User: The target is a PTS EIIA type-2 domain-containing protein from Lactobacillales: MDFQEKNILLNVAVTSKEELFHVIAHHAYESGIVTNAADTCTAFIEREAQYSTGLQEGFAIPHAKAEPVLEPTVLFIRLEQAIEWETFDDSAVKNVFALMVPKKDEGTVHLQMLSRLATALLEETFIQQIQQSEDKAYLAELIKKEMMGEKII

The starting nanobody is: QVQLQESGGGLVQPGSSLRLSCAASGFTGTELLPHWVRQAPGKGPEWVSIINYSGNYKNYATSVKGRFSISRDNPSKTLYLQMNSLRPEDSAVYYCARWDVPPNRRGSYVLRLYRGQGTQVTVSS

Predicted starting complex, target first:
Amino acid sequence: MDFQEKNILLNVAVTSKEELFHVIAHHAYESGIVTNAADTCTAFIEREAQYSTGLQEGFAIPHAKAEPVLEPTVLFIRLEQAIEWETFDDSAVKNVFALMVPKKDEGTVHLQMLSRLATALLEETFIQQIQQSEDKAYLAELIKKEMMGEKII
Amino acid sequence: QVQLQESGGGLVQPGSSLRLSCAASGFTGTELLPHWVRQAPGKGPEWVSIINYSGNYKNYATSVKGRFSISRDNPSKTLYLQMNSLRPEDSAVYYCARWDVPPNRRGSYVLRLYRGQGTQVTVSS
């Protein structure tokens, strides 16, 4: 699994979770990550309907497994304005980690991605570094270090 | 109240084995993504291993694959990590973690990550 600057969307203007899922799916289609934007968006919506993927401290981790997804992918999205999302601490969401996996990777890669992300999101330093930066190159290296297999540092 | 309690750490020599346990209580009954994480002094947390509810899917960080084995006992809600052939670089505080889907104050079910207090493992000659 690779994570680069192309996996980072800053200043995304949306007013709702559904609007955000359309943006994520469109970007994934334009980037060649998925073969069908509408099916990908539907997968995010249906998954969110099971239970909320809002967390705390302004973060959410929407995730979907869908046929159009070609490879396991993480996107980081910073919203221009925080939006309503059911979260544990009632915080509005501004920072989003969107996870997509192929349907055939059901349960395996999805679990690993969520666990690695969970590990990173337990650290106040990581959270603060994400929140304080608008430098895509810096964000890409930070997220790559925390989520992508073996640690280099 | 949700609680995770790790145990089984200690000071051992290189090449030794240890078995860590994590007892869980107070969860809403939704079993999501139990896993082990470790943190060495001066380093960030490192994901170690994960197991699904049935135990038929397990995975490991490359650094521990072949030496560590994760397991669970669903009736007792206990997660285990068997650590064999321990090396000095395995020294860390080991945490168990899991997701749950508790209701928030408004009654919506939301993702929540829980982590225990950790158990210290020190491997030194």

How does it sit on the target?

Model: Its CDR3 loop covers target Tyr51, Leu55 and Ile61 and the loop from Glu86 to Asp90. CDR1, CDR2 and the framework lie along the target helix spanning Leu111 to Leu122. Numbering is sequential along each chain. The structures are modeled, so every effect on binding described here is a prediction.

User: What does Val110Tyr do to the nanobody?

Model: Predicted affinity decreases sharply. Binder Val110 nestles against target Ser52, Glu86, Thr87 and Phe88. A tyrosine ring may be too large there, though the variant cannot be placed reliably enough to tell.

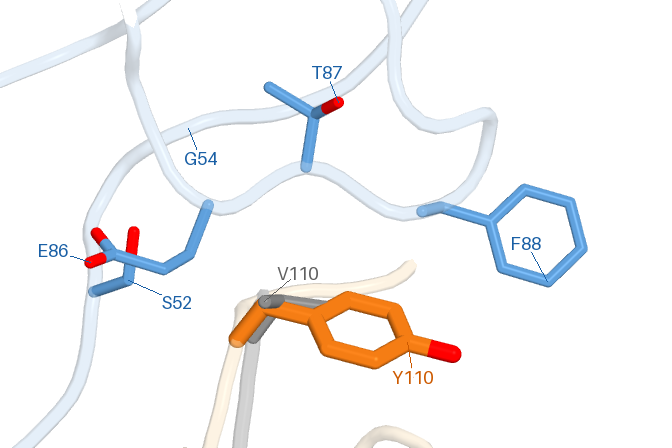
Val110Tyr, with the old side chain gray, the new one orange, and target residues including Ser52, Glu86 and Phe88 blue. Each close-up shows one of several predicted models, with close polar atoms joined by dashes; some don't hold up in repeat predictions, and the text doesn't count them.

User: And Trp99Tyr/Val110Gln/Leu113Thr?

Model: This step is a large predicted loss. Originally, binder Trp99 touches target Leu55, Ile61 and Ala118, while binder Leu113 meets Ala118 and Leu122. All three edits add polarity, which may suit these largely greasy surfaces poorly, but the new contacts are uncertain.

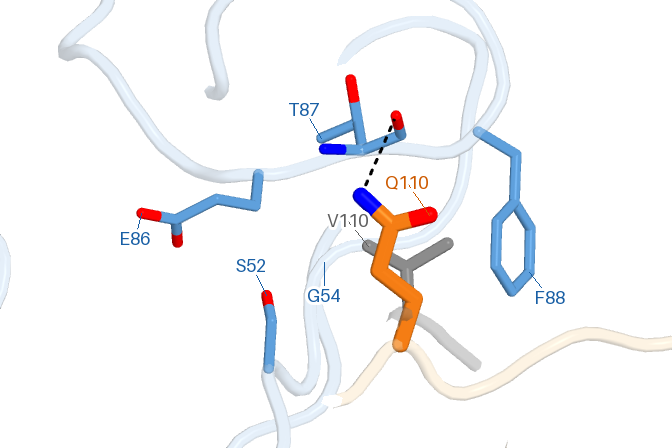
Val110Gln beside target Ser52, Glu86, Thr87 and Phe88.

User: How about Leu33Asn/Tyr109Trp/Leu111Phe?

Model: It scores far below the start. Binder Leu33 originally touches the target's Leu111. The binder's own Leu111 rests on target Tyr51, Leu55 and Ile61 and, like binder Tyr109, forms a backbone hydrogen bond with Ser52. No dependable arrangement emerges to show which edit matters.

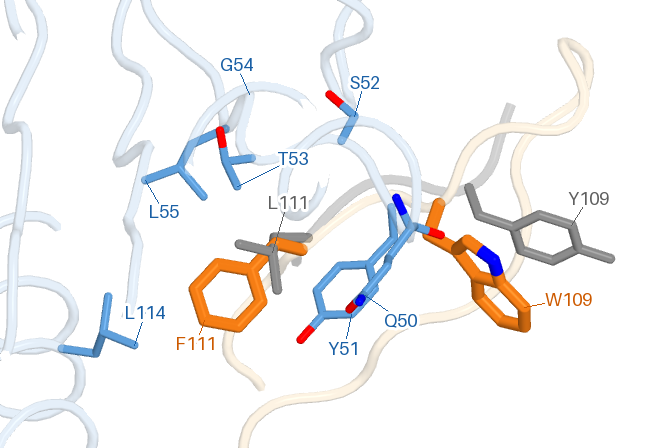
Leu111Phe and Tyr109Trp near target Tyr51, Ser52 and Leu55.

User: What about Asn52Val/Tyr109Trp/Leu113Phe?

Model: Predicted affinity again decreases greatly, and the binding geometry is unresolved. Binder Asn52 has no lasting target contact to lose. Larger rings might disturb the backbone pairing with target Ser52 or crowd Ala118 and Leu122.

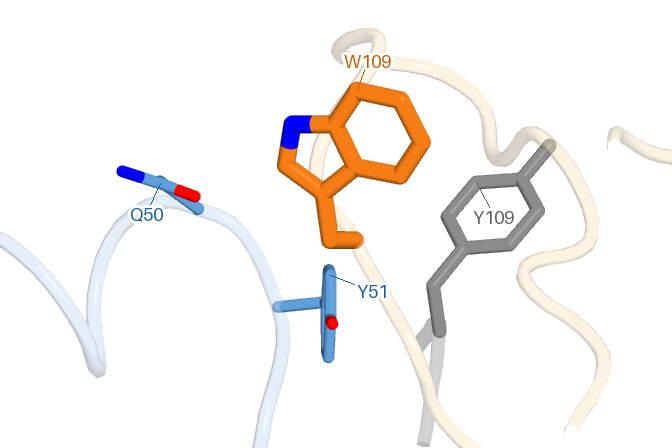
Tyr109Trp, overlaid on the earlier design's pose, near target Gln50 and Tyr51.

User: What happens with His35Tyr/Val101Leu/Val110Thr?

Model: Another large predicted loss. In the start, binder His35 meets target Ser115, and binder Val101 meets Tyr51. Both grow, while threonine puts a hydroxyl where valine contacts target Phe88. Crowding or misplaced polarity is plausible, but there is no trustworthy model of the complex to check.

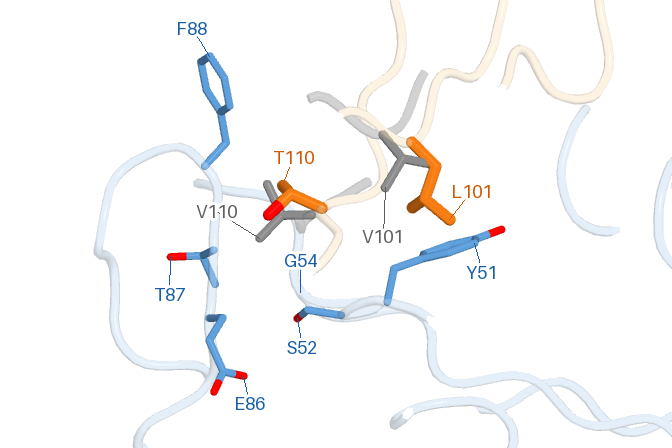
Val110Thr and Val101Leu, overlaid on the earlier design's pose, near target Tyr51, Glu86 and Phe88.

User: And Val110Asp/Leu111His?

Model: The pair scores far below the start. Two hydrophobic contact residues become polar, and aspartate could repel target Glu86. That is an inference from the old contacts, since the variant's placement is unclear.

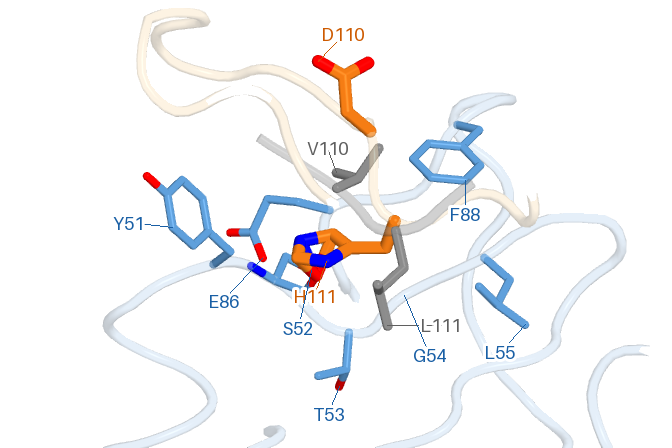
Leu111His and Val110Asp among target Tyr51, Leu55, Glu86 and Phe88.

User: What does His35Asn do alone?

Model: Predicted affinity decreases, so the start remains the working design. Histidine lies against target Ser115, whereas asparagine hydrogen-bonds to it. The bond apparently does not make up for the ring's packing.

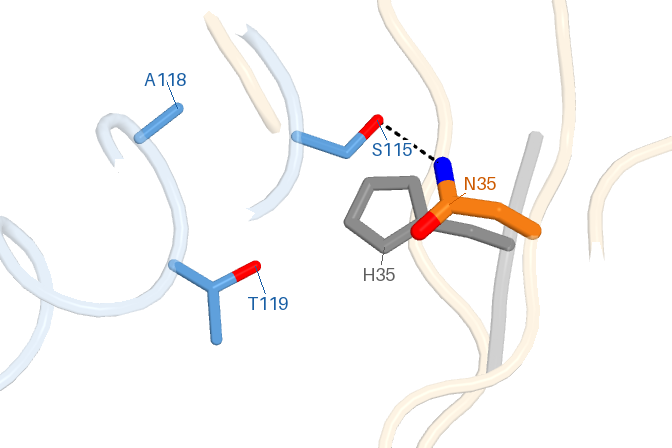
His35Asn beside target Ser115, Ala118 and Thr119.

User: And Trp99Leu?

Model: This brings a large predicted gain and becomes the working design. Tryptophan presses on target Leu55, Ile61 and Ala118, while leucine only grazes the first two. Binder Leu33 and Trp47 gain contacts with target Ser115, and binder Leu111 shifts its backbone hydrogen bond from Ser52 to Gly54. Binder Tyr57 loses its bond to target Gln112, and binder Val110 leaves Ser52. Removing bulk probably lets the surrounding interface settle better.

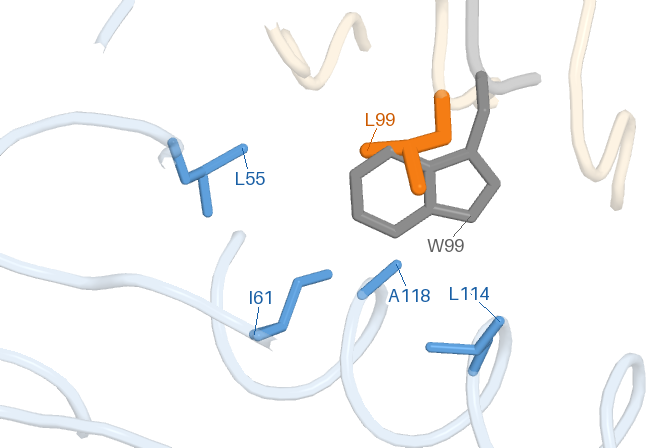
Trp99Leu near target Leu55, Ile61, Leu114 and Ala118.

User: From there, what does Ser108Asp/Tyr109Met do?

Model: Predicted affinity is essentially unchanged, and neither edit is kept. Binder position 108 still touches target Glu86, and 109 retains its bond to Ser52. That bond joins backbones, which may explain why another side chain is tolerated.

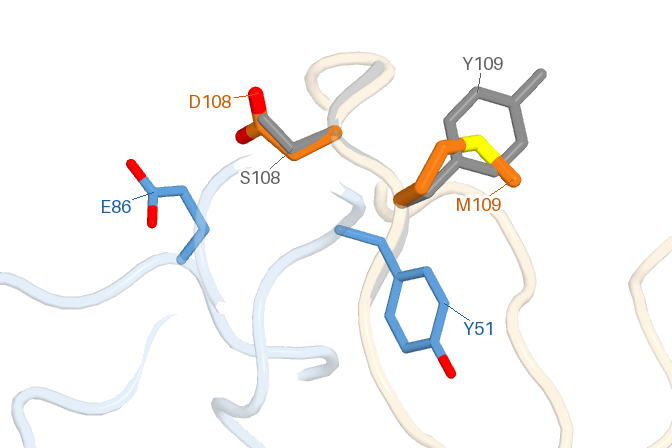
Tyr109Met and Ser108Asp with target Tyr51 and Glu86.

User: How does Leu32Arg/Val110Met/Arg112Met fare?

Model: It scores far below the working design. Arginine at binder position 32 gives up leucine's contact with target Tyr51, although both methionines still reach Phe88. Binder Asn104 loses its hydrogen bond to target Thr87, binder Arg105 its salt bridge to Asp90, and binder Trp47 its contact with Gln112. New contacts with target Tyr51 and Ser52 suggest that CDR3 shifts, perhaps to accommodate the longer residue at 110.

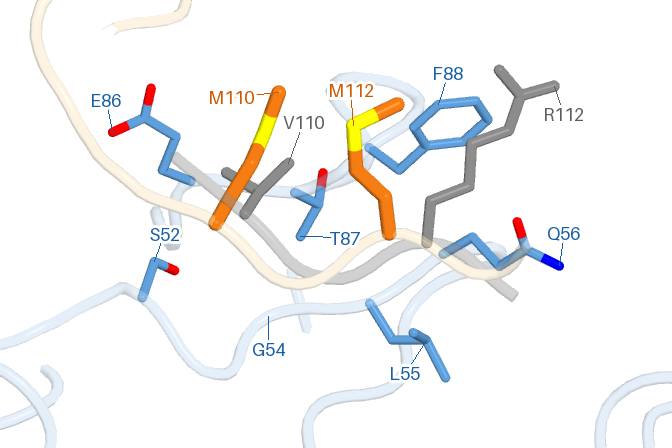
Val110Met and Arg112Met near target Ser52, Glu86, Thr87 and Phe88.

User: And Leu32Ile/Leu111Tyr?

Model: It scores about level with the working design, which stays. Tyrosine keeps leucine's contacts, adds target Leu55 and His63, and hydrogen-bonds to Arg47. However, binder Ile32 only brushes target Tyr51, and binder Leu33 loses Ser115, so the changes may cancel.

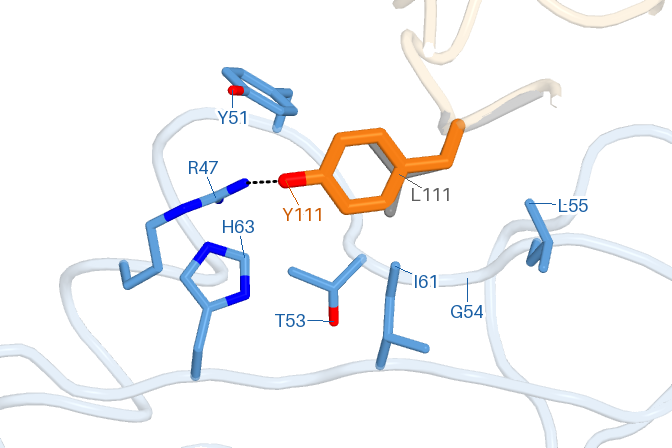
Leu111Tyr among target Arg47, Tyr51, Ile61 and His63.

User: What about Leu33Phe/Ser108His?

Model: Predicted affinity increases, and both edits carry forward. The partners are unchanged: target Leu111, Leu114 and Ser115 for binder position 33, and target Glu86 for 108. Phenylalanine may cover the helix more fully, and histidine may suit its acidic neighbor, but this step cannot separate their contributions.

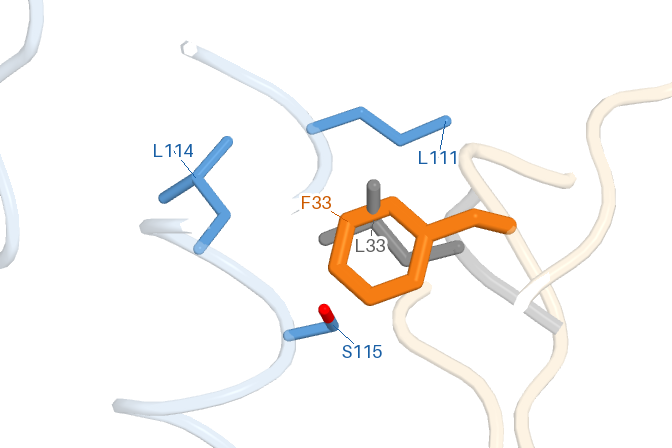
Leu33Phe against target Leu111, Leu114 and Ser115.

User: What follows from Leu32Tyr/Leu99Val/Leu111Tyr?

Model: A predicted loss, so these edits are dropped. Binder Tyr111 adds hydrogen bonds to target Arg47 and His63, but binder position 32 loses Tyr51. Valine at 99 skims target Ala118 instead of Leu55 and Ile61. Lost packing may outweigh the extra bonds.

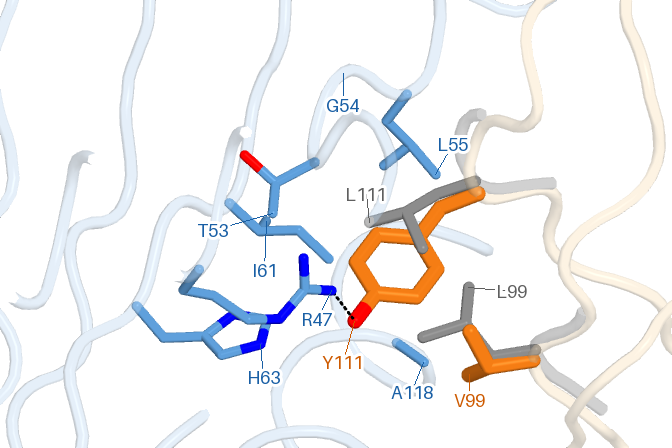
Leu111Tyr and Leu99Val near target Arg47, Ile61, His63 and Ala118.

User: And Leu32Ile/Asn56Ser/Tyr109Gln?

Model: This scores above the working design and replaces it. Binder position 32 still meets target Tyr51, 56 still has no stable partner, and 109 keeps its backbone bond to target Ser52. Elsewhere, binder Thr62 gains a hydrogen bond to target Glu150. Contacts at the edited positions do not explain the gain.

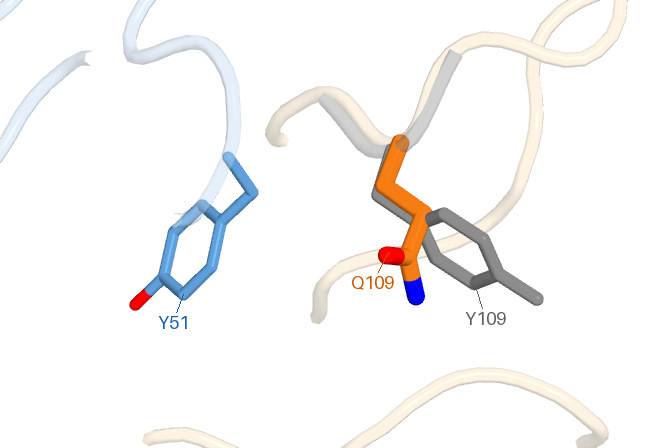
Tyr109Gln beside target Tyr51.

User: What does Asn59Arg/Leu99Phe/His108Phe do?

Model: Predicted affinity decreases steeply, and the working design stands. Binder position 59 loses its hydrogen bond to target Gln112, while 108 stays against Glu86. Binder Phe99 now contacts target Leu114, Ser115 and Ala118, seemingly displacing binder Phe33 from the first two. Binder Ile32 also loses target Tyr51. Additions, including a salt bridge from binder Arg106 to target Glu84, apparently cannot compensate.

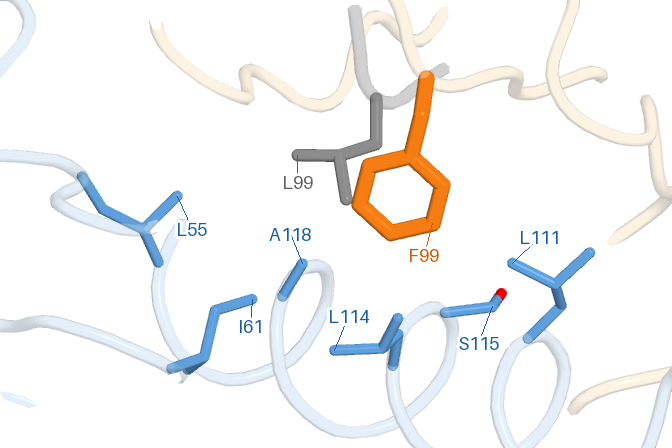
Leu99Phe near target Leu114, Ser115 and Ala118.

User: Which design is best overall?

Model: The one carrying Leu32Ile/Leu33Phe/Asn56Ser/Trp99Leu/Ser108His/Tyr109Gln. Its predicted affinity is far above the start's, and its interface is modeled with confidence.

Its sequence is: QVQLQESGGGLVQPGSSLRLSCAASGFTGTEIFPHWVRQAPGKGPEWVSIINYSGSYKNYATSVKGRFSISRDNPSKTLYLQMNSLRPEDSAVYYCARLDVPPNRRGHQVLRLYRGQGTQVTVSS

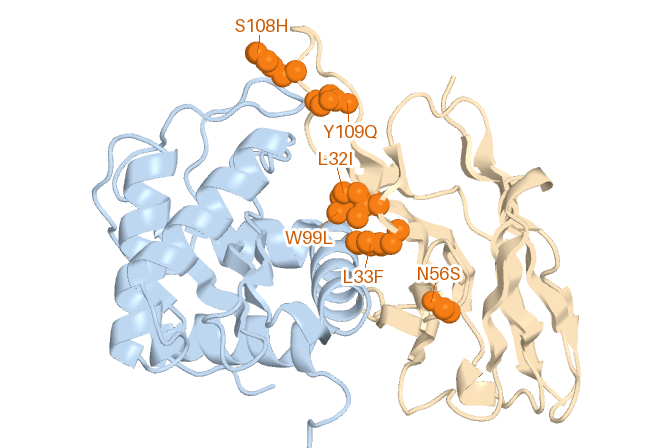
The whole final complex, with the target pale blue, the binder pale orange and side chains that differ from the start as orange spheres.

User: What does this target want from a binder?

Model: The predictions favor hydrophobic coverage of the target helix by binder Phe33, Val37, Trp47 and Leu113. Polar contacts accompany it: binder His35 bonds to target Ser115 and Thr119, binder Asn59 to Gln112, and binder Thr62 to Glu150.

Across the target's loops, they favor compact binder Val110 against Glu86 to Phe88, and aliphatic binder Ile32, Val101 and Leu111 around Tyr51, though tyrosine at 111 can be tolerated. Binder positions 109 and 111 supply backbone bonds to target Ser52 and Gly54, while binder Asn104 and Arg106 engage Thr87 and Asp90. Binder positions 108 and 109 accept several side chains.

At binder position 99, leucine in place of tryptophan is the clearest isolated predicted gain. The predictions argue against aromatic bulk there, larger or more polar residues at 110, and changes at 32 that give up target Tyr51, although much of that evidence comes from combined edits.